A nanobody against phosphomannose isomerase from Raoultella terrigena

The starting design is a 125-residue nanobody that sits against a stretch of strands and loops on its target, phosphomannose isomerase from Raoultella terrigena. Every structure and outcome described here is computed, and none has been measured.

The target sequence, which may represent one domain of the enzyme, is: MPKAKAGGRSARACTSASFIETRRHWFSAPVTHHTHGGVNVLNLVEGAEAVVDSPSGAFAPFNVRYAETFIIPAAVGEYRISPSGQGIGQQLATIKAWVRG

The starting nanobody is: EVQLLESGGGLVQPGGSLRLSCAASGRSLSEYWVGWFRQAPGKGREFVATIDRDGTVTYYGDSVKGRFTISRDNSKNTAYLQMNSLRAEDTAVYYCAAVREVSEDTTEKPPPYYWGQGTQVTVSS

Folding the sequences together gives this model.
């Protein structure tokens, strides 16, 4: 069971089956994330551009731009988000949502 | 808390070179990404260059790419910006900045940039 705690700013959506948890992460250098056995949904909410990559090679790196939402499948495990392009030198933020289990 | 002090600014003719230094105290600079930013009069702050903790990865702003080189010497707790082929448009106060990498467990607040006080670079005939 992955352990997730609210950090930065957090919000919960309550459903009849489960709770969706959210967390805002600010970064200006690479940040490492883990899926912790569940799908992760992220939105780039501050900053122009980031690149998402997989140290284990589970997926090919892809760029995300301001306001874009992306999904990391549960099986990925570790992934990394880094400033890229016009986002380099900026303070970026993502909002990450997942189902607490 | 890391403290940063820039030096090496001055007056230089177009086409000249300067090397800026960013000396750190209070904490080891090896814990941080280091960046250089600049601000010309009446303009916003512009990203110049950044370098990762061990000096393996560098990024440059488009306006300085090919002319400026960022480097670091962690044994001296110092980062550098070598500025070559200087132009009038490079005139600005140059600031060095430090920021930590974070993880998904980092909470509450954005990781701050720690800023120096700046050093003036003037490129003029």
């Amino acid at each position: 069971m992955p352990k997730a705690k609210a950090g930065g700013r957090s919000a919960r959506a309550c459903t009849s089956a489960s709770f969706i948890e959210t967390r805002r992460h600010w970064f200006s250098a690479p940040v490492t994330h883990h899926t912790h056995g569940g799908v992760n949904v992220l939105n780039l909410v501050e900053g122009a551009e980031a690149v998402v990559d997989s140290p284990s090679g589970a997926f090919a790196p892809f760029n995300v731009r301001y306001a874009e939402t992306f999904i990391i499948p549960a099986a990925v495990g570790e992934y990394r988000i880094s400033p890229s392009g016009q986002g380099i030198g900026q303070q970026l933020a993502t909002i990450k949502a997942w189902v607490r289990g | 808390e890391v403290q940063l002090l820039e030096s090496g600014g001055g007056l230089v003719q177009p086409g000249g070179s300067l090397r800026l230094s960013c000396a750190a105290s209070g904490r080891s600079l090896s814990e941080y990404w280091v960046g250089w930013f600049r601000q010309a009069p009446g303009k916003g702050r512009e990203f110049v260059a950044t370098i990762d903790r061990d000096g393996t990865v560098t990024y440059y702003g488009d306006s300085v790419k090919g002319r400026f080189t960022i480097s670091r010497d962690n044994s001296k707790n110092t980062a550098y910006l070598q500025m070559n082929s200087l132009r009038a448009e490079d005139t600005a106060v140059y600031y060095c900045a430090a920021v930590r990498e974070v993880s998904e467990d980092t909470t509450e607040k954005p990781p701050p940039y720690y800023w120096g006080q700046g050093t003036q670079v003037t490129v003029s005939s």

Numbering is sequential along each chain, with no antibody scheme applied, and residues belong to the binder unless assigned to the target. CDR3 makes most of the contacts, lying along the target from R23 to H36, where the binder's E104 forms hydrogen bonds and a salt bridge to target K96. W33 in CDR1 rests on target A29 and P30, while F37, F47 and Y59 meet the target loop around I88 and G89. Each step is compared with the parent sequence, the best design up to that point.

The first step, W33F, replaces the tryptophan resting on target A29 and P30. The variant scores about level with the parent sequence and is not retained. The pose shifts, F33 packs against target P30 and R80, and P110 leaves target W26. A smaller aromatic ring appears tolerable here, without offering an advantage.

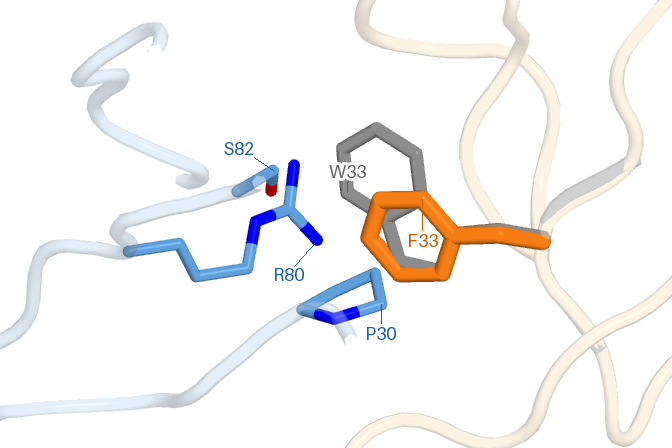
W33F near target P30, R80 and S82, with the old binder laid onto the new pose; the old side chain is gray, the new one orange and target residues blue. In every panel, a dashed line is a polar contact in that particular model; the text counts only contacts that most of the models share.

V102R puts arginine in place of a CDR3 valine that lies against target F27 and V31. The modelled interface deteriorates sharply, and no reliable pose emerges. A long, charged side chain is probably ill suited to this nonpolar patch.

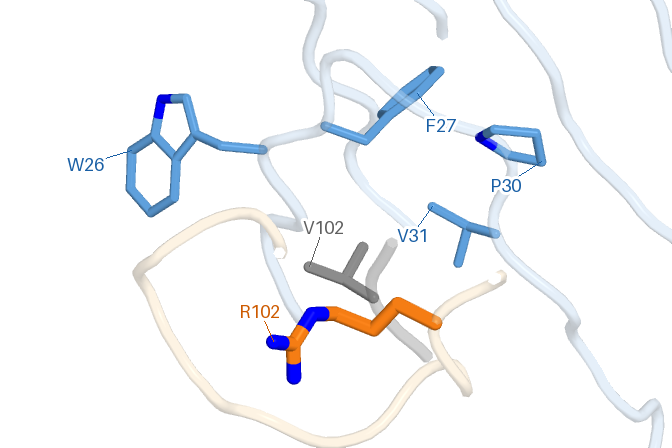
V102R with target W26, F27, P30 and V31.

The neighbouring S103 only grazes target H25, V31 and T32, and S103F gives it an aromatic ring. This variant scores far below the parent sequence. It cannot be placed with confidence, which suggests that the serine's light contact does not signal room to spare.

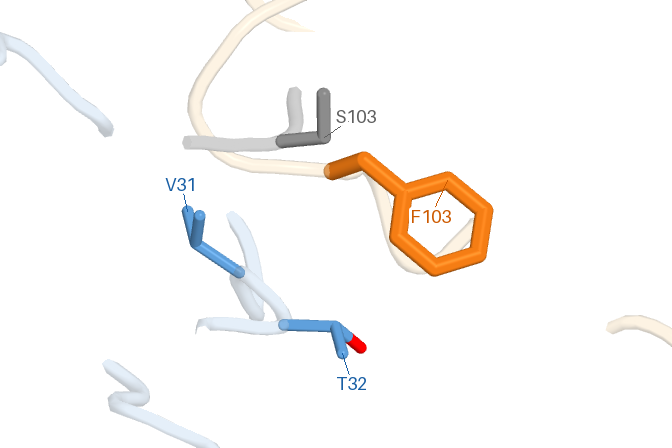
S103F beside target V31 and T32.

E108V removes a charge from a residue that brushes target G7, G8 and W26. The modelled interface deteriorates, and the pose becomes uncertain. The glutamate's faint contacts do not explain the loss.

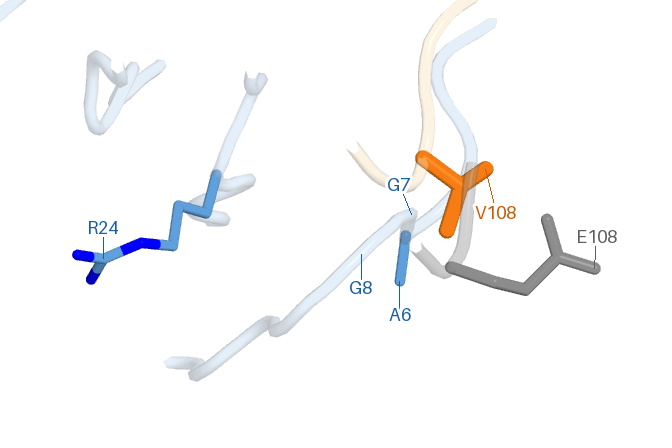
E108V laid onto the earlier pose, with target A6, G7, G8 and R24.

S103M returns to the serine at the edge of target H25, V31 and T32. It scores below the parent sequence, again without a dependable pose. Methionine is more flexible than phenylalanine, which may account for the smaller penalty.

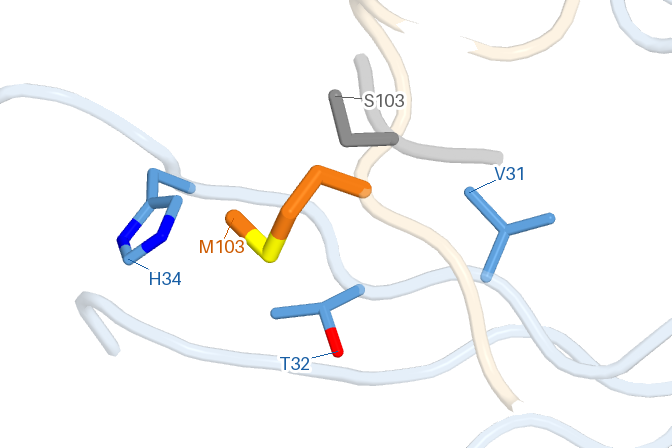
S103M with target V31, T32 and H34.

With S103L, the same lightly touching serine becomes a branched aliphatic residue. The result falls below the parent sequence, and the placement is unresolved. All these larger, nonpolar side chains fare worse, so the position probably favors small size, a hydroxyl group or both. The starting design remains the parent sequence.

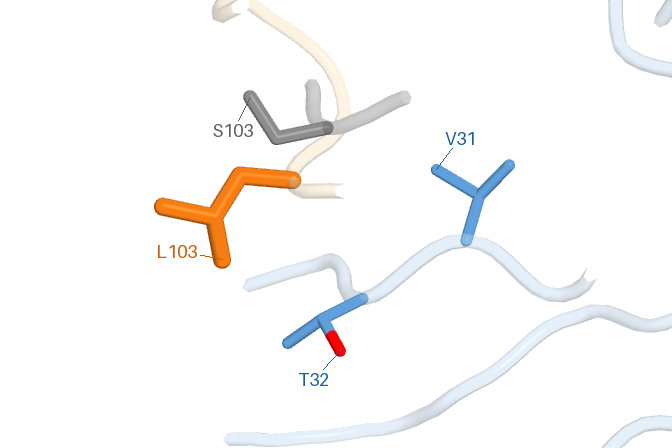
S103L next to target V31 and T32.

The next step combines E31L, E108N and P110D. E31 has no stable contact, E108 skims target G7, G8 and W26, and P110 packs against target W26 and Q91. The modelled interface improves, and all three replacements are carried forward. In a shifted pose, D110 lies against target F27 and S28 and hydrogen bonds to both the backbone and side chain of the latter, while L31 and N108 make no lasting contact. D52 gains a salt bridge to target R80, W33 trades target A29 for R80, and Y59 reaches target V51, although F37 and V99 each lose a contact. The new polar bonds are a plausible cause, but no single replacement can be credited.

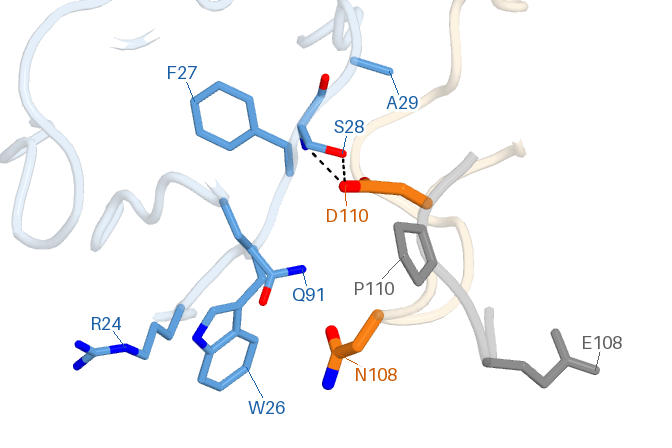
P110D and E108N with target R24, W26, F27, S28, A29 and Q91, the old binder laid onto the new pose.

K109L replaces a lysine that has no consistent partner on the target. The variant scores above the parent sequence and takes its place. L109 packs against target G7, H25, F27 and V31, and its backbone hydrogen bonds to that of target S28, while D110 gives up its packing on that serine. Leucine probably covers a largely nonpolar surface where burying a charge would be costly.

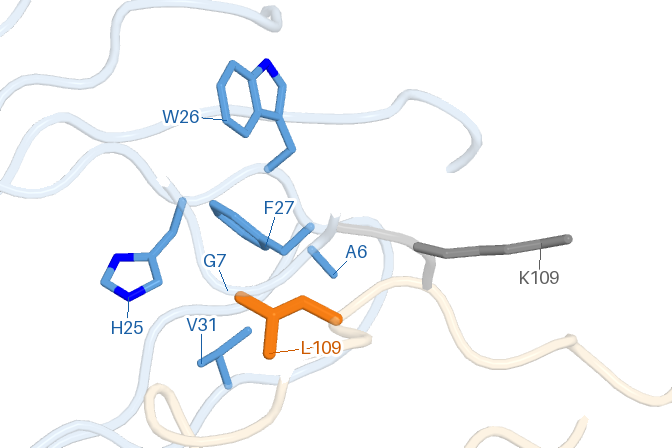
K109L among target A6, G7, H25, W26, F27 and V31, the old binder laid onto the new pose.

V102 now packs on target V31 and pairs its backbone with target P30 and T32. Lengthening it through V102L makes the modelled interface deteriorate severely. L102 keeps these interactions and adds target A29, while E104 gains a hydrogen bond to target H36 and loses its packing on target H25. The contacts hardly explain so large a drop, although valine's compact shape may suit the backbone pairing better.

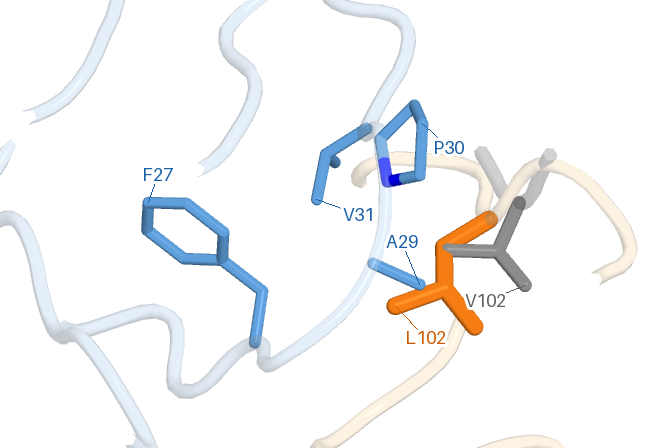
V102L with target F27, A29, P30 and V31.

W33Y, Y59I and V102N are then made together. W33 lies on target P30 and R80, Y59 packs on target V51, D53 and P61 with a hydrogen bond to that aspartate, and V102 still sits along target P30 to T32. The combination scores far below the parent sequence and yields no trustworthy pose. Losing the Y59 hydroxyl or making position 102 polar could each contribute, but the effects cannot be separated.

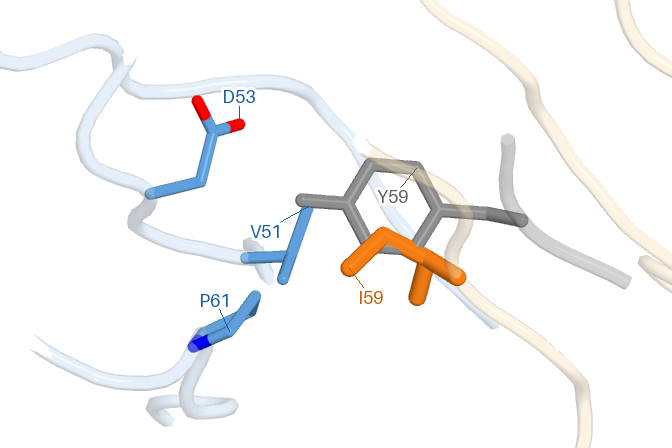
Y59I facing target V51, D53 and P61.

V102I adds a single carbon to the valine that rests on target V31 and pairs with the target backbone. The modelled interface deteriorates, though less than with leucine. I102 preserves the valine's contacts, but E104 loses its backbone hydrogen bond to target H25. Isoleucine shares valine's strand-favoring beta branch, which may soften the cost, yet even this extra bulk seems to disturb the neighbouring residues.

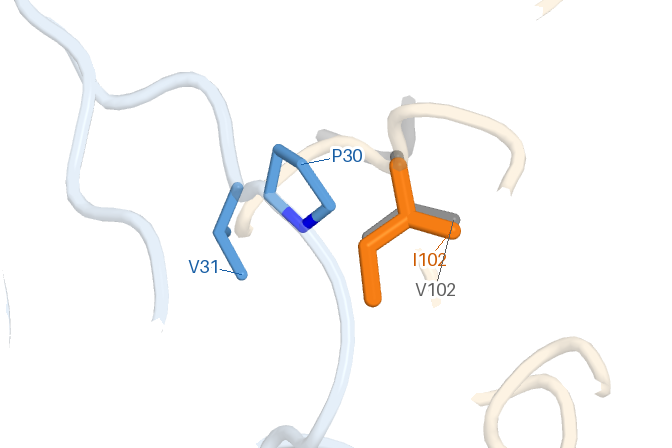
V102I beside target P30 and V31.

Another step joins D52E, Y59S and Y113S. D52 forms the salt bridge with target R80, Y59 covers target V51, D53 and P61, and Y113 packs on target S28 and hydrogen bonds to its backbone. Together they score below the parent sequence. E52 keeps the bridge, S59 has only a hydrogen bond to target S84, and S113 loses steady contact. Among other adjustments, the binder's R53 comes close to the like-charged target R80. The loss of both aromatic rings is a likely reason, though neither is tested alone.

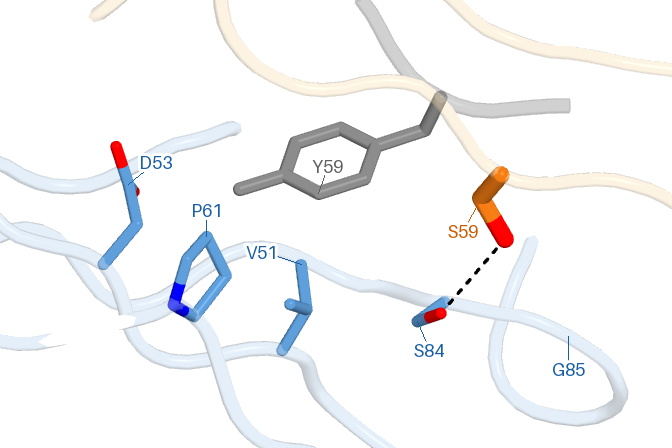
Y59S with target V51, D53, P61, S84 and G85.

E101L replaces a glutamate that packs on target P30, hydrogen bonds to target T32 and forms a salt bridge with target R80, while lying near the acidic target E78. The modelled interface deteriorates markedly, leaving no credible pose. Leucine can make neither polar interaction, and these apparently outweigh any repulsion from the nearby acid.

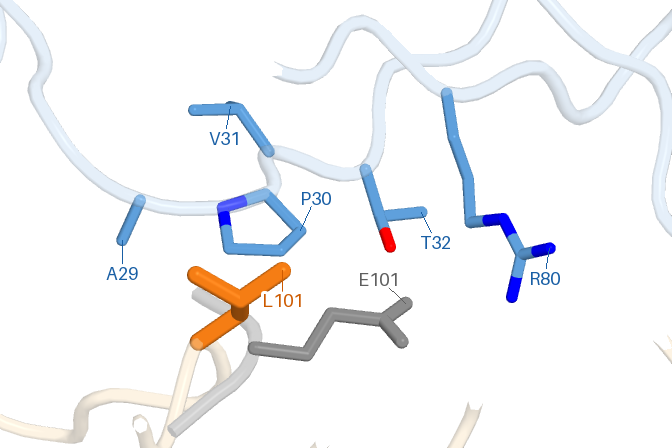
E101L laid onto the earlier pose, with target A29, P30, V31, T32 and R80.

D110N neutralizes the aspartate that packs on target F27 and hydrogen bonds to target S28 and Q91. Scoring above the parent sequence, it is carried forward. N110 keeps the interactions with target F27 and S28 and exchanges the bond to target Q91 for one to the backbone of target W26, while W33 adds packing on target S82. An amide can donate as well as accept hydrogen bonds, which probably suits exposed backbone better than a carboxylate does.

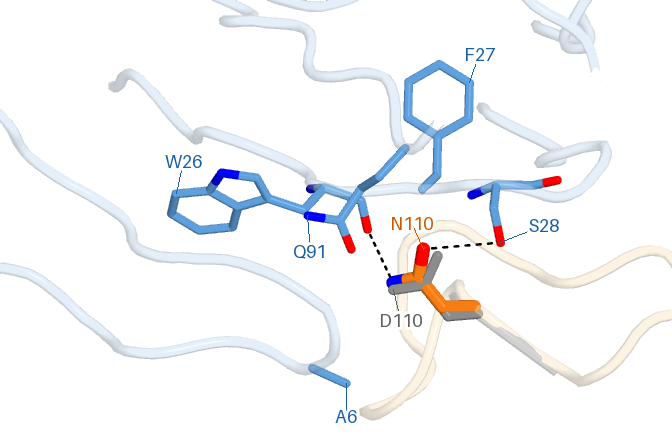
D110N with target A6, W26, F27, S28 and Q91.

S103T, T107A and N110D form the following step. S103 grazes target V31 and T32, T107 has no persistent contact, and N110 bonds to target W26 and S28. The variant scores far below the parent sequence. T103 remains marginal and A107 touches target V31, but D110 retains only a hydrogen bond to target S28. L109 also leaves target H25 and F27, and E104 loses its hydrogen bond to target H33. The preceding step implicates the return to aspartate, although the other replacements may deepen the loss.

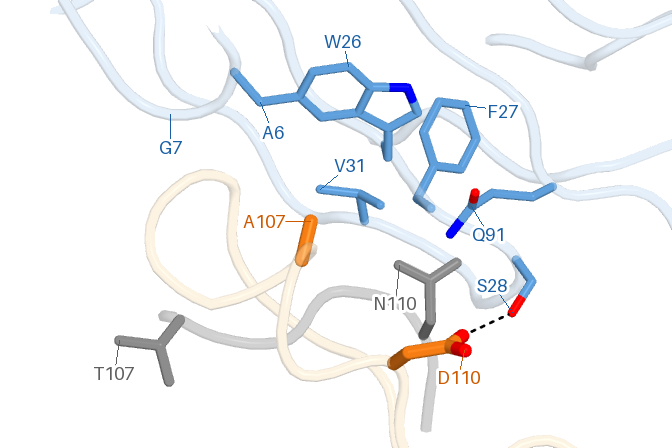
N110D and T107A with target A6, G7, W26, F27, S28, V31 and Q91.

L109V shortens the leucine that lies on target H25 and F27 and pairs with the backbone of target S28. A large deterioration of the modelled interface follows. V109 makes no stable contact, and although T107 moves against target H25, V99, E104 and N110 each lose an interaction. Nonpolar character alone seems insufficient, as the site apparently needs leucine's reach.

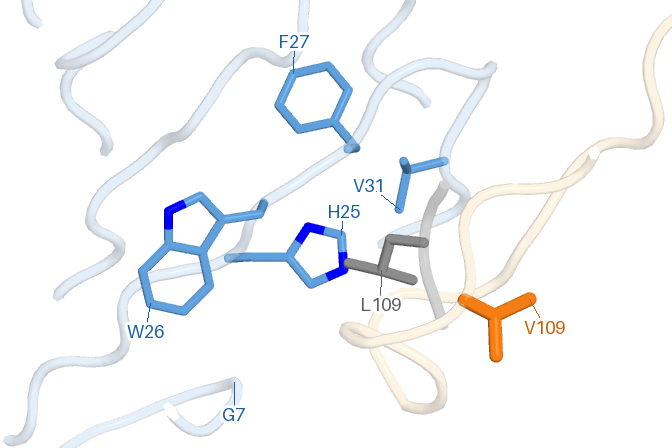
L109V with target G7, H25, W26, F27 and V31.

N110V replaces the asparagine that packs on target F27 and hydrogen bonds to target W26 and S28. This variant scores far below the parent sequence. V110 still touches target F27, but the hydrogen bonds disappear and W33 leaves target S82. Those bonds, more than the packing, are probably what this position contributes.

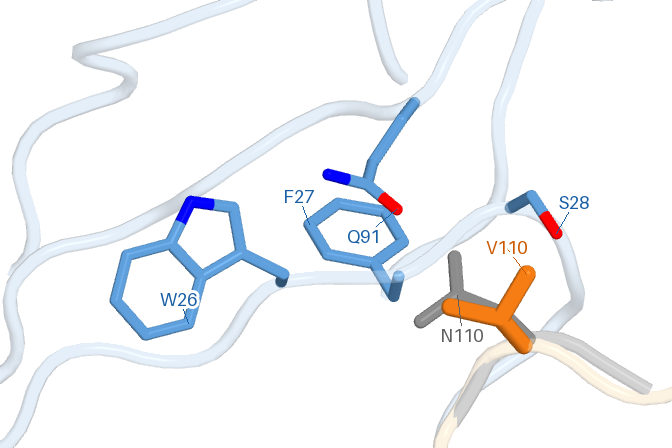
N110V beside target W26, F27, S28 and Q91.

The best design overall is the one obtained with D110N, which differs from the start by E31L, E108N, K109L and P110N. It scores far above the starting design, although its predicted interface is only moderately confident.

Its sequence is: EVQLLESGGGLVQPGGSLRLSCAASGRSLSLYWVGWFRQAPGKGREFVATIDRDGTVTYYGDSVKGRFTISRDNSKNTAYLQMNSLRAEDTAVYYCAAVREVSEDTTNLNPPYYWGQGTQVTVSS

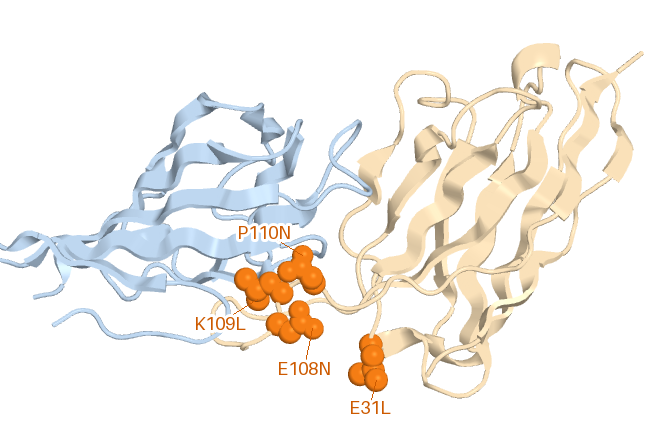
The final complex, with the target pale blue, the binder pale orange and side chains that differ from the start as orange spheres.

For this target, the predictions favor a CDR3 that follows the target backbone from H25 to H34 with closely fitted side chains. They prefer valine at 102 against target V31, leucine at 109 over target H25 and F27, and asparagine at 110 to bond with target W26 and S28. They also favor glutamate at 101 for target T32 and R80. The best model further relies on D52 at target R80 and E104 at target K96, although neither was changed alone. Aromatic residues at 33, 59 and 113 flank this core, with weaker evidence for their individual importance. The predictions argue against enlarging 102 or 103, removing the carboxylate at 101, shortening 109 or restoring its lysine, and exchanging the amide at 110 for an acidic or purely nonpolar side chain.